Researcher: The target is a eukaryotic peptidyl-prolyl cis-trans isomerase. The site takes in part of a helix, the loop after it, and a nearby loop and strand. The binder is a nanobody, numbered sequentially along its chain rather than by an antibody scheme.

Target sequence: MGDQLPPGWVKNISKSTGKEYYFNTETQESRWTVPTEEEARSARSNQTSQVRASHILAKHRDSRRPSSWRQENITRSKDEALAIIEGYRKQIENGDATFEQIASKYSDCSSAHKGGDLGFFGRGQMQKAFEDVAFGMTTGEISEPFFTESGCHIVLRTG

Starting nanobody: QVQLVESGGGLVQAGDSLRLSCAASGRTDSVKMYAWFRQAPGKEREFVAAINLVLRLTYYADSVRGRFTISKDNAKNTVNLRMNSLKSEDTAIYYCAAARKIVFRIDRMLVGMDYWGQGTQVTVSS

Here is the predicted structure of the unmutated complex.
Amino acid sequence: MGDQLPPGWVKNISKSTGKEYYFNTETQESRWTVPTEEEARSARSNQTSQVRASHILAKHRDSRRPSSWRQENITRSKDEALAIIEGYRKQIENGDATFEQIASKYSDCSSAHKGGDLGFFGRGQMQKAFEDVAFGMTTGEISEPFFTESGCHIVLRTG
Amino acid sequence: QVQLVESGGGLVQAGDSLRLSCAASGRTDSVKMYAWFRQAPGKEREFVAAINLVLRLTYYADSVRGRFTISKDNAKNTVNLRMNSLKSEDTAIYYCAAARKIVFRIDRMLVGMDYWGQGTQVTVSS
């Protein structure tokens, strides 16, 4: 621990990637780069310019790209995708599986290989419906199921 | 089926630290989350902190973030709340609670708790 970290910031290890990252214990912001004094002052002013989230995606035949690492041609209906996501949500609620476990095994997004982690993103970087859900959550919360052009999602807000 | 007994409350001065402990017994293998709530005279019971045992996440109310730390001691089967930099506004009865299911949203934390302790008084004098 050097004097390089501003107040409120700590160094952690990403469970999904093994890489070092920096976490603000007051704002719960995470980042991959060493925060500067100016950036730390901005974080202490409680700005929410970026969030971190994980998600689980179930695609359907009407998704923008109805294929994934799990299945070359996804044929399930939109209603079936919703039912699948609702089932995942129930397993997590009951403690039968973790969000990361389900994402790694079953998500139709390539982020499955990172336990569903999408890292930090700001507004304008994700599909609008996804962005609005993620920015409207508090760290640690899990969303209701919702749709984008990609398919049906649930989101875990991690930062 | 789960019994929760809080301890560690008392009278302290502003700026002091205090550690609350919640001893859990019974069917504790069914518990997915523990939480601390508090209730000041004339006010509604409010969320303070929670720990999700499955996802290994902690949650804090904005009013205590950075000052309070929730933790679980698995050997003693206790849930602890370390409270630093106490303020007179922290004066309340503190309740331990437990849930058999993961509560996904902080604003649903109160209604999601299945088991409650009887509470321990914390009084912070100026």

Modeller: All the structures and binding changes here are a computational model's predictions, not observations. Each step is compared with the parent sequence, the best design up to that point.

Researcher: Take Ile102→Gln, in the nanobody's CDR3. The isoleucine rests against the target's Glu93, and their backbones share a hydrogen bond.

Modeller: The variant is predicted to bind much worse, with no reliable placement on the target. Glutamine is longer and more flexible, and may hold this stretch of backbone less well.

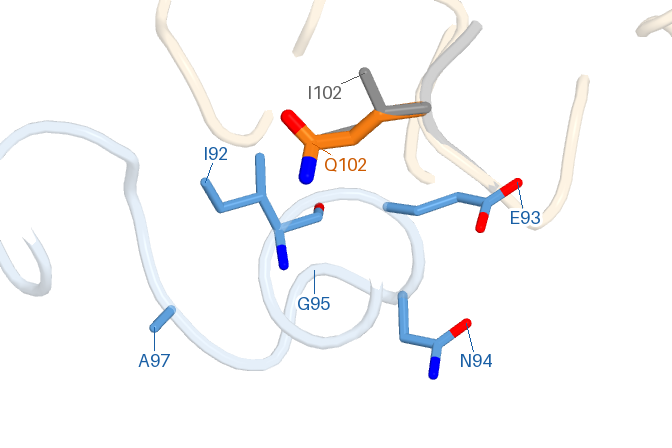
Ile102→Gln near the target's Glu93 and Gly95, with the old side chain gray, the new one orange and target residues blue. Dashes in these pictures mark polar contacts in a single prediction; the discussion ignores those that don't recur across predictions.

Researcher: What about Ile102→Pro, at the same contact with Glu93?

Modeller: Computed binding goes down sharply, and the complex is uncertain. Proline has no backbone NH and restricts the chain's shape, either of which could upset the hydrogen bond.

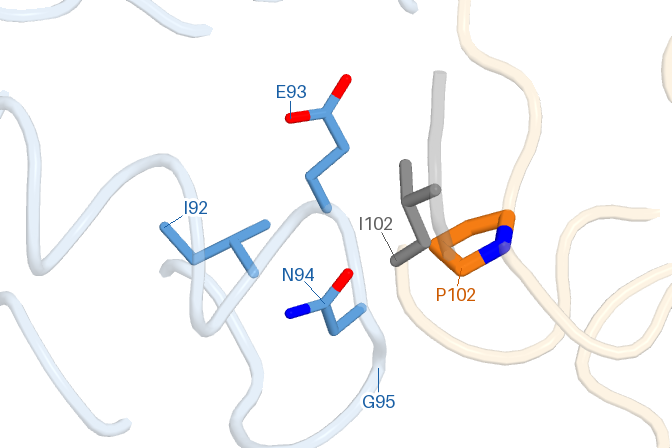
Ile102→Pro beside the target's Ile92, Glu93 and Asn94.

Researcher: In CDR2, Leu55 lies against the target's Thr98. How does Leu55→Ile fare?

Modeller: It is a large predicted loss, with no dependable binding arrangement. The two residues are the same size, so branching closer to the backbone may be the trouble.

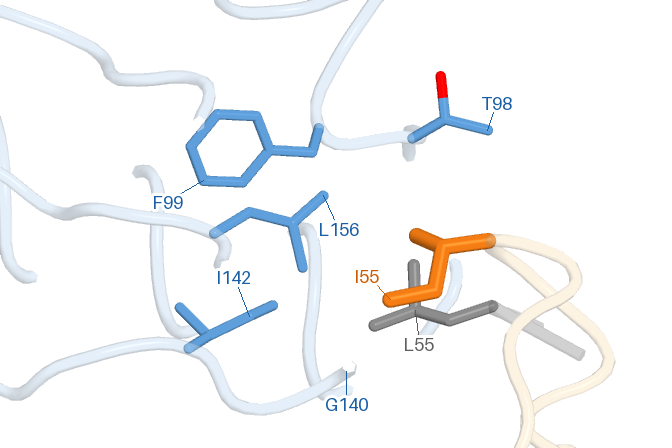
Leu55→Ile with the target's Thr98, Phe99 and Leu156.

Researcher: Its CDR2 neighbour Arg56 has no lasting contact with the target. What does Arg56→Pro do?

Modeller: It comes out far behind in the prediction, and its position on the target is unresolved. Contacts don't explain this, but proline may distort the loop that presents the neighbouring residues.

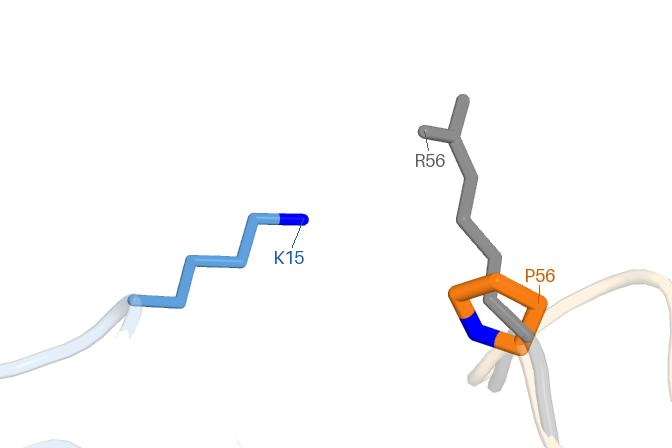
Arg56→Pro, shown with the target's Lys15.

Researcher: Ile106 in CDR3 touches the target's Thr138, and its backbone hydrogen-bonds to the target's Glu141. And Ile106→Phe?

Modeller: That variant is much less likely to bind, by the model, which cannot place it with confidence. The ring may be too bulky to sit against this target loop.

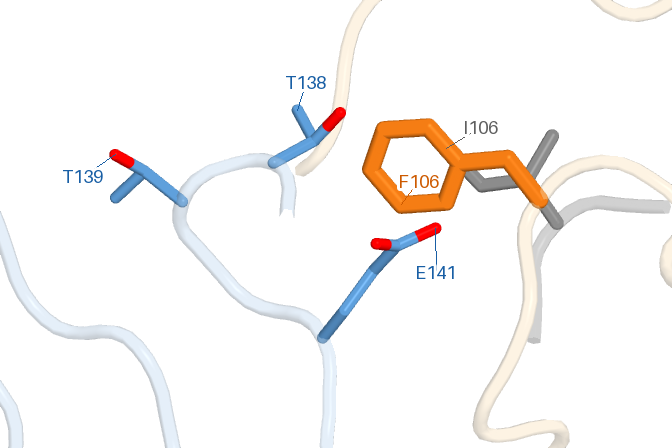
Ile106→Phe near the target's Thr138, Thr139 and Glu141.

Researcher: Consider Val54→Leu in CDR2, where the valine sits against the target's Gly95.

Modeller: It is predicted to bind far worse and has no trustworthy fit. Contact with glycine means a close approach to the target's backbone, perhaps leaving no room for a longer side chain.

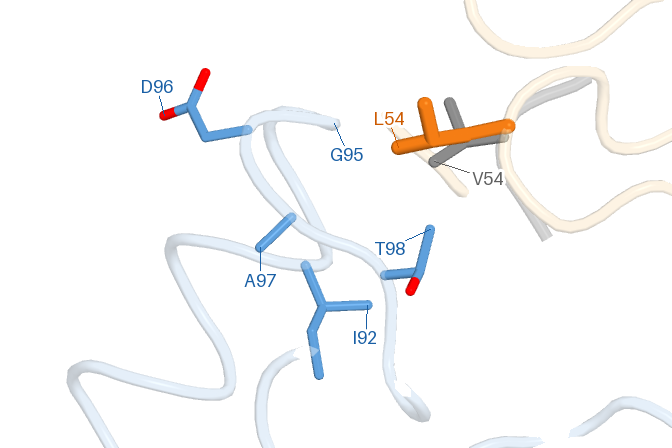
Val54→Leu beside the target's Gly95, Asp96 and Ala97.

Researcher: Phe104 in CDR3 lies against the target's Arg89, Ile92, Glu93 and Ile142, with a hydrogen bond between its backbone and that of Ile142. What happens with Phe104→Ile?

Modeller: Computed binding drops steeply, and no convincing complex emerges. Isoleucine is still hydrophobic, but branching next to the backbone probably gives it the wrong shape to reach between the helix and Ile142.

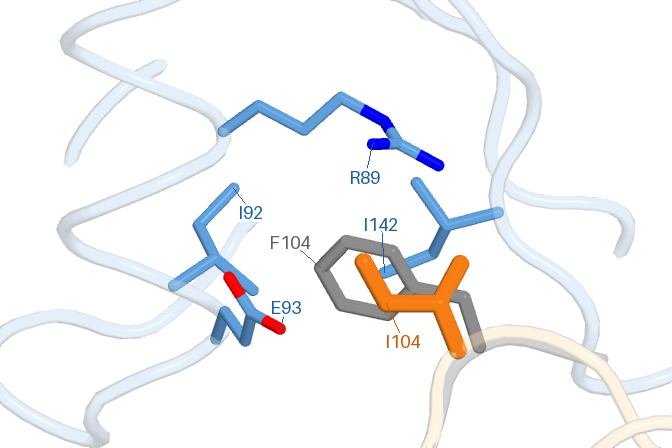
Phe104→Ile among the target's Arg89, Ile92, Glu93 and Ile142.

Researcher: Arg105, also in CDR3, only grazes the target's Glu141 and Ile142. How about Arg105→Lys?

Modeller: This is a predicted gain, and it enters the parent sequence. Lysine settles against Glu141. It keeps the positive charge beside an acidic residue, and its slimmer tip may fit there more easily.

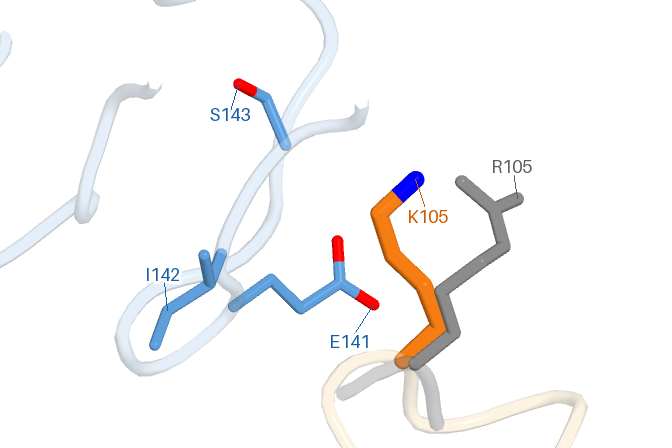
Arg105→Lys beside the target's Glu141, Ile142 and Ser143.

Researcher: With Lys105 in place, what of Ile102→Thr, where isoleucine touches and hydrogen-bonds to the target's Glu93?

Modeller: Computed binding is about level, so the parent sequence keeps isoleucine. Threonine preserves both the contact and the backbone bond. Unlike glutamine or proline, it branches at its first side-chain carbon as isoleucine does, suggesting that shape matters more here than hydrophobicity.

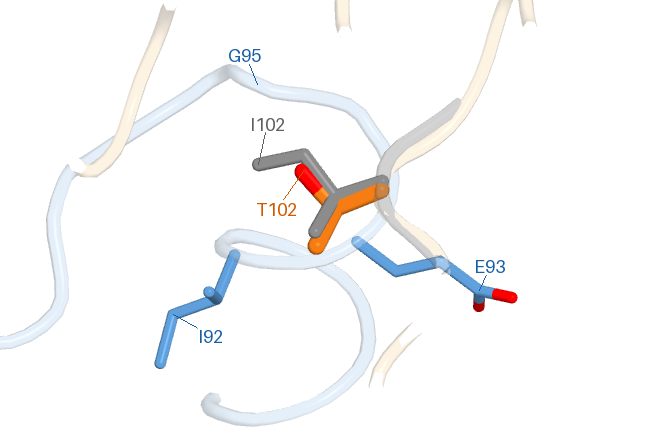
Ile102→Thr near the target's Ile92, Glu93 and Gly95.

Researcher: And Phe104→Pro, replacing the ring that spans the target's Arg89, Ile92, Glu93 and Ile142?

Modeller: It falls well behind in the prediction. Proline still touches Glu93 and Ile142 and keeps the backbone bond, but loses Arg89 and Ile92. It seems too short to cover the helix, and the hydrogen bond does not make up for that.

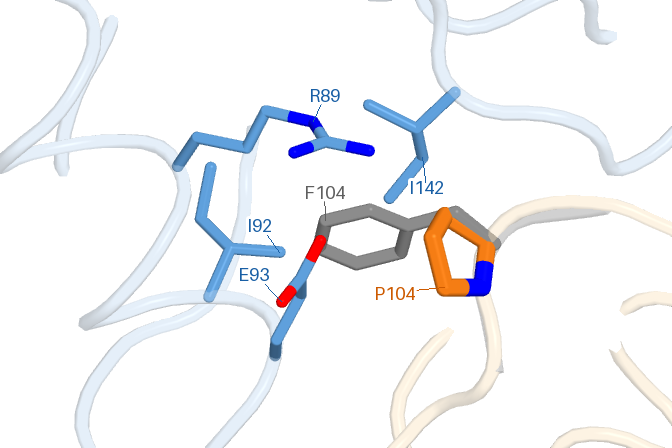
Phe104→Pro with the target's Arg89, Ile92, Glu93 and Ile142.

Researcher: Valine still meets the target's Gly95. How does Val54→Leu do in the parent sequence containing Lys105?

Modeller: Again there is a large predicted loss and no reliable placement. Getting the same result in both backgrounds supports the idea that space here is tight.

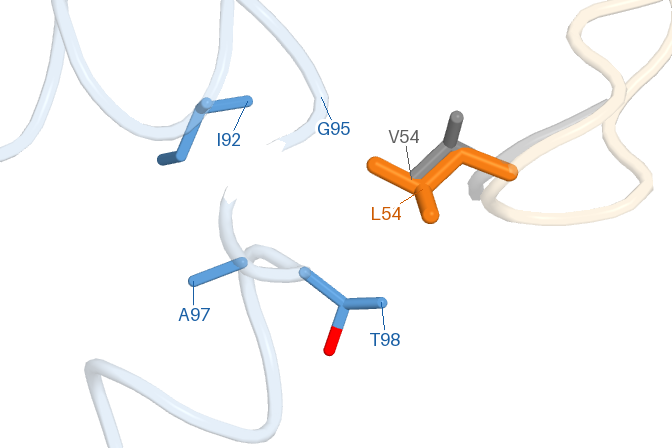
Val54→Leu near the target's Gly95, Ala97 and Thr98.

Researcher: What does Leu55→Gln do, given that the leucine rests on the target's Thr98?

Modeller: It is predicted to bind much better and is carried forward alongside Lys105. Glutamine keeps the Thr98 contact and adds a hydrogen bond to the backbone of the target's Phe99. Its amide probably satisfies a polar group that neither leucine nor isoleucine can pair with through its side chain.

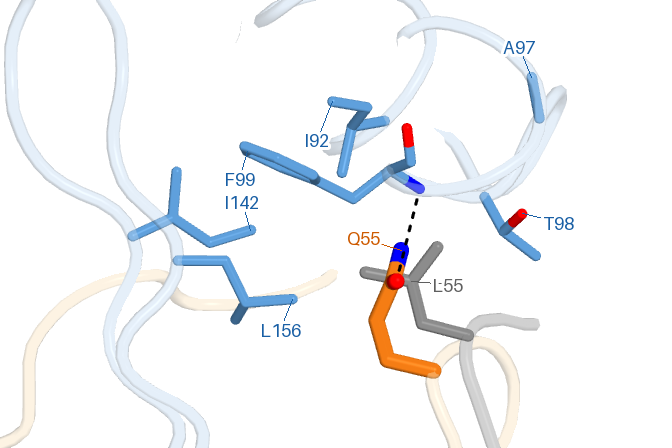
Leu55→Gln beside the target's Ala97, Thr98 and Phe99.

Researcher: Then Gln55→Phe, replacing the residue that touches Thr98 and bonds to Phe99 on the target?

Modeller: The variant is far less likely to bind, by the model, and its position is uncertain. A phenyl ring cannot make that hydrogen bond and may crowd the spot. Gln55 stays.

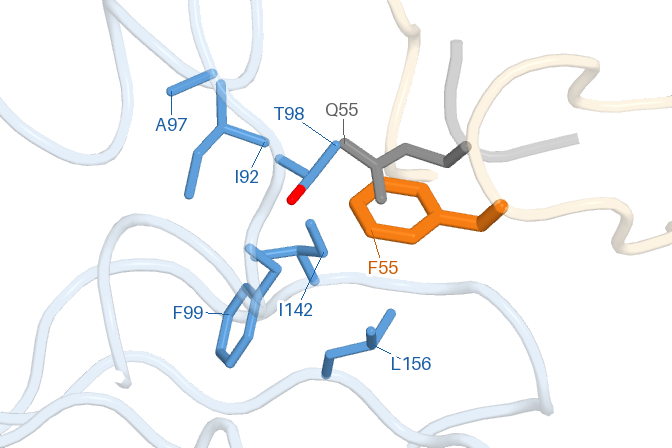
Gln55→Phe with the target's Thr98, Phe99 and Leu156.

Researcher: How does glutamine fare as Phe104→Gln, in place of the ring against the target's helix and Ile142?

Modeller: Computed binding goes down a long way, with no credible arrangement of the pair. A polar amide is probably a poor partner for the target's Ile92 and Ile142.

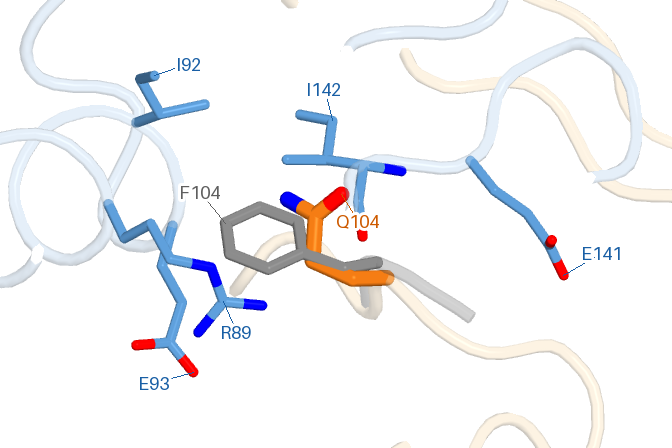
Phe104→Gln among the target's Arg89, Ile92, Glu93 and Ile142.

Researcher: And Phe104→Leu, starting from those same contacts?

Modeller: The prediction is roughly a tie, and phenylalanine stays. Leucine keeps the target's Arg89, Glu93 and Ile142, along with the backbone bond. The Ile92 contact goes, as does one between the nanobody's Lys101 and Glu93. Leucine is nonpolar and branches further out than isoleucine, so it may mimic enough of the ring's reach.

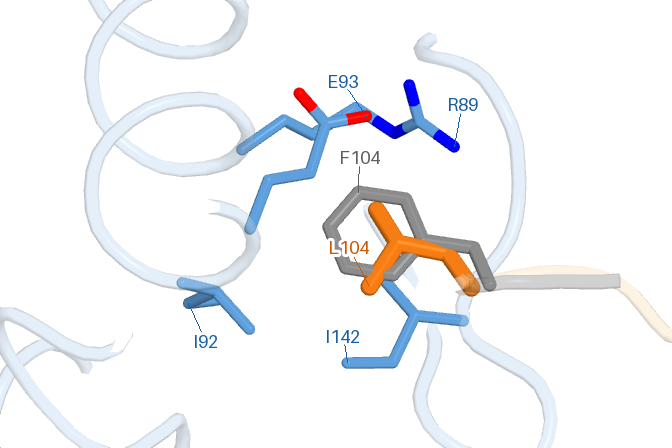
Phe104→Leu with the target's Arg89, Ile92, Glu93 and Ile142.

Researcher: Tyr59, by CDR2, lies against the target's Gly140 and hydrogen-bonds to its backbone. What about Tyr59→Ile?

Modeller: It comes out ahead in the prediction and joins the parent sequence. Isoleucine keeps the Gly140 contact without the hydrogen bond. The contacts don't explain the gain, though a smaller side chain may let the surfaces meet more comfortably.

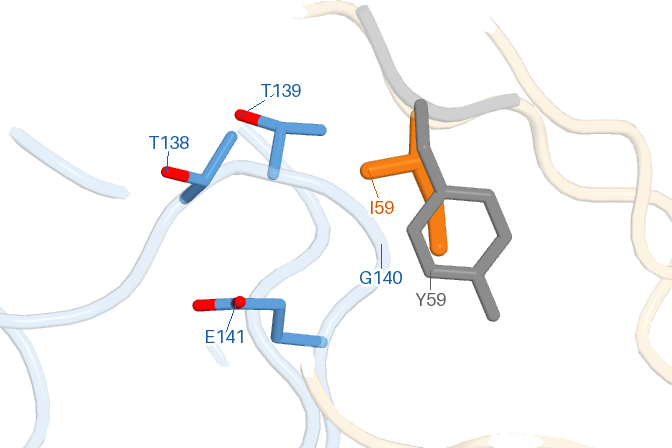
Tyr59→Ile near the target's Thr139, Gly140 and Glu141.

Researcher: Which design is best overall?

Modeller: The one with Leu55→Gln + Tyr59→Ile + Arg105→Lys. It is predicted to bind far better than the starting nanobody, and its interface is modelled with confidence.

Final sequence: QVQLVESGGGLVQAGDSLRLSCAASGRTDSVKMYAWFRQAPGKEREFVAAINLVQRLTIYADSVRGRFTISKDNAKNTVNLRMNSLKSEDTAIYYCAAARKIVFKIDRMLVGMDYWGQGTQVTVSS

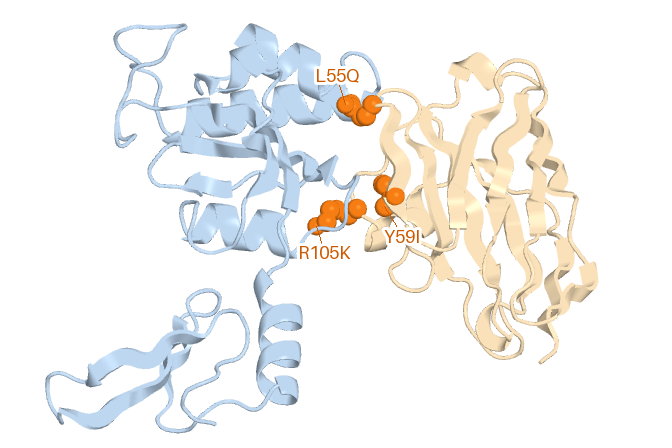
The final complex, with the target pale blue, the nanobody pale orange and the changed side chains as orange spheres.

Researcher: So what does this target want from a binder?

Modeller: The predictions favor a CDR3 held by backbone hydrogen bonds, from nanobody positions 102, 104 and 106 to the target's Glu93, Ile142 and Glu141 respectively. Position 102 suits a residue branched near the backbone, isoleucine or threonine. Position 104 needs nonpolar reach, from phenylalanine or leucine. Lysine is preferred to arginine at 105, beside the target's Glu141, and isoleucine to phenylalanine at 106.

Around CDR2, they favor a small valine at 54 against the target's Gly95, glutamine at 55 to bond with the backbone of the target's Phe99, and isoleucine at 59 against the target's Gly140. They argue against proline at 56, 102 or 104, extra bulk at 54 or 106, isoleucine or phenylalanine at 55, glutamine at 102 or 104, and isoleucine at 104.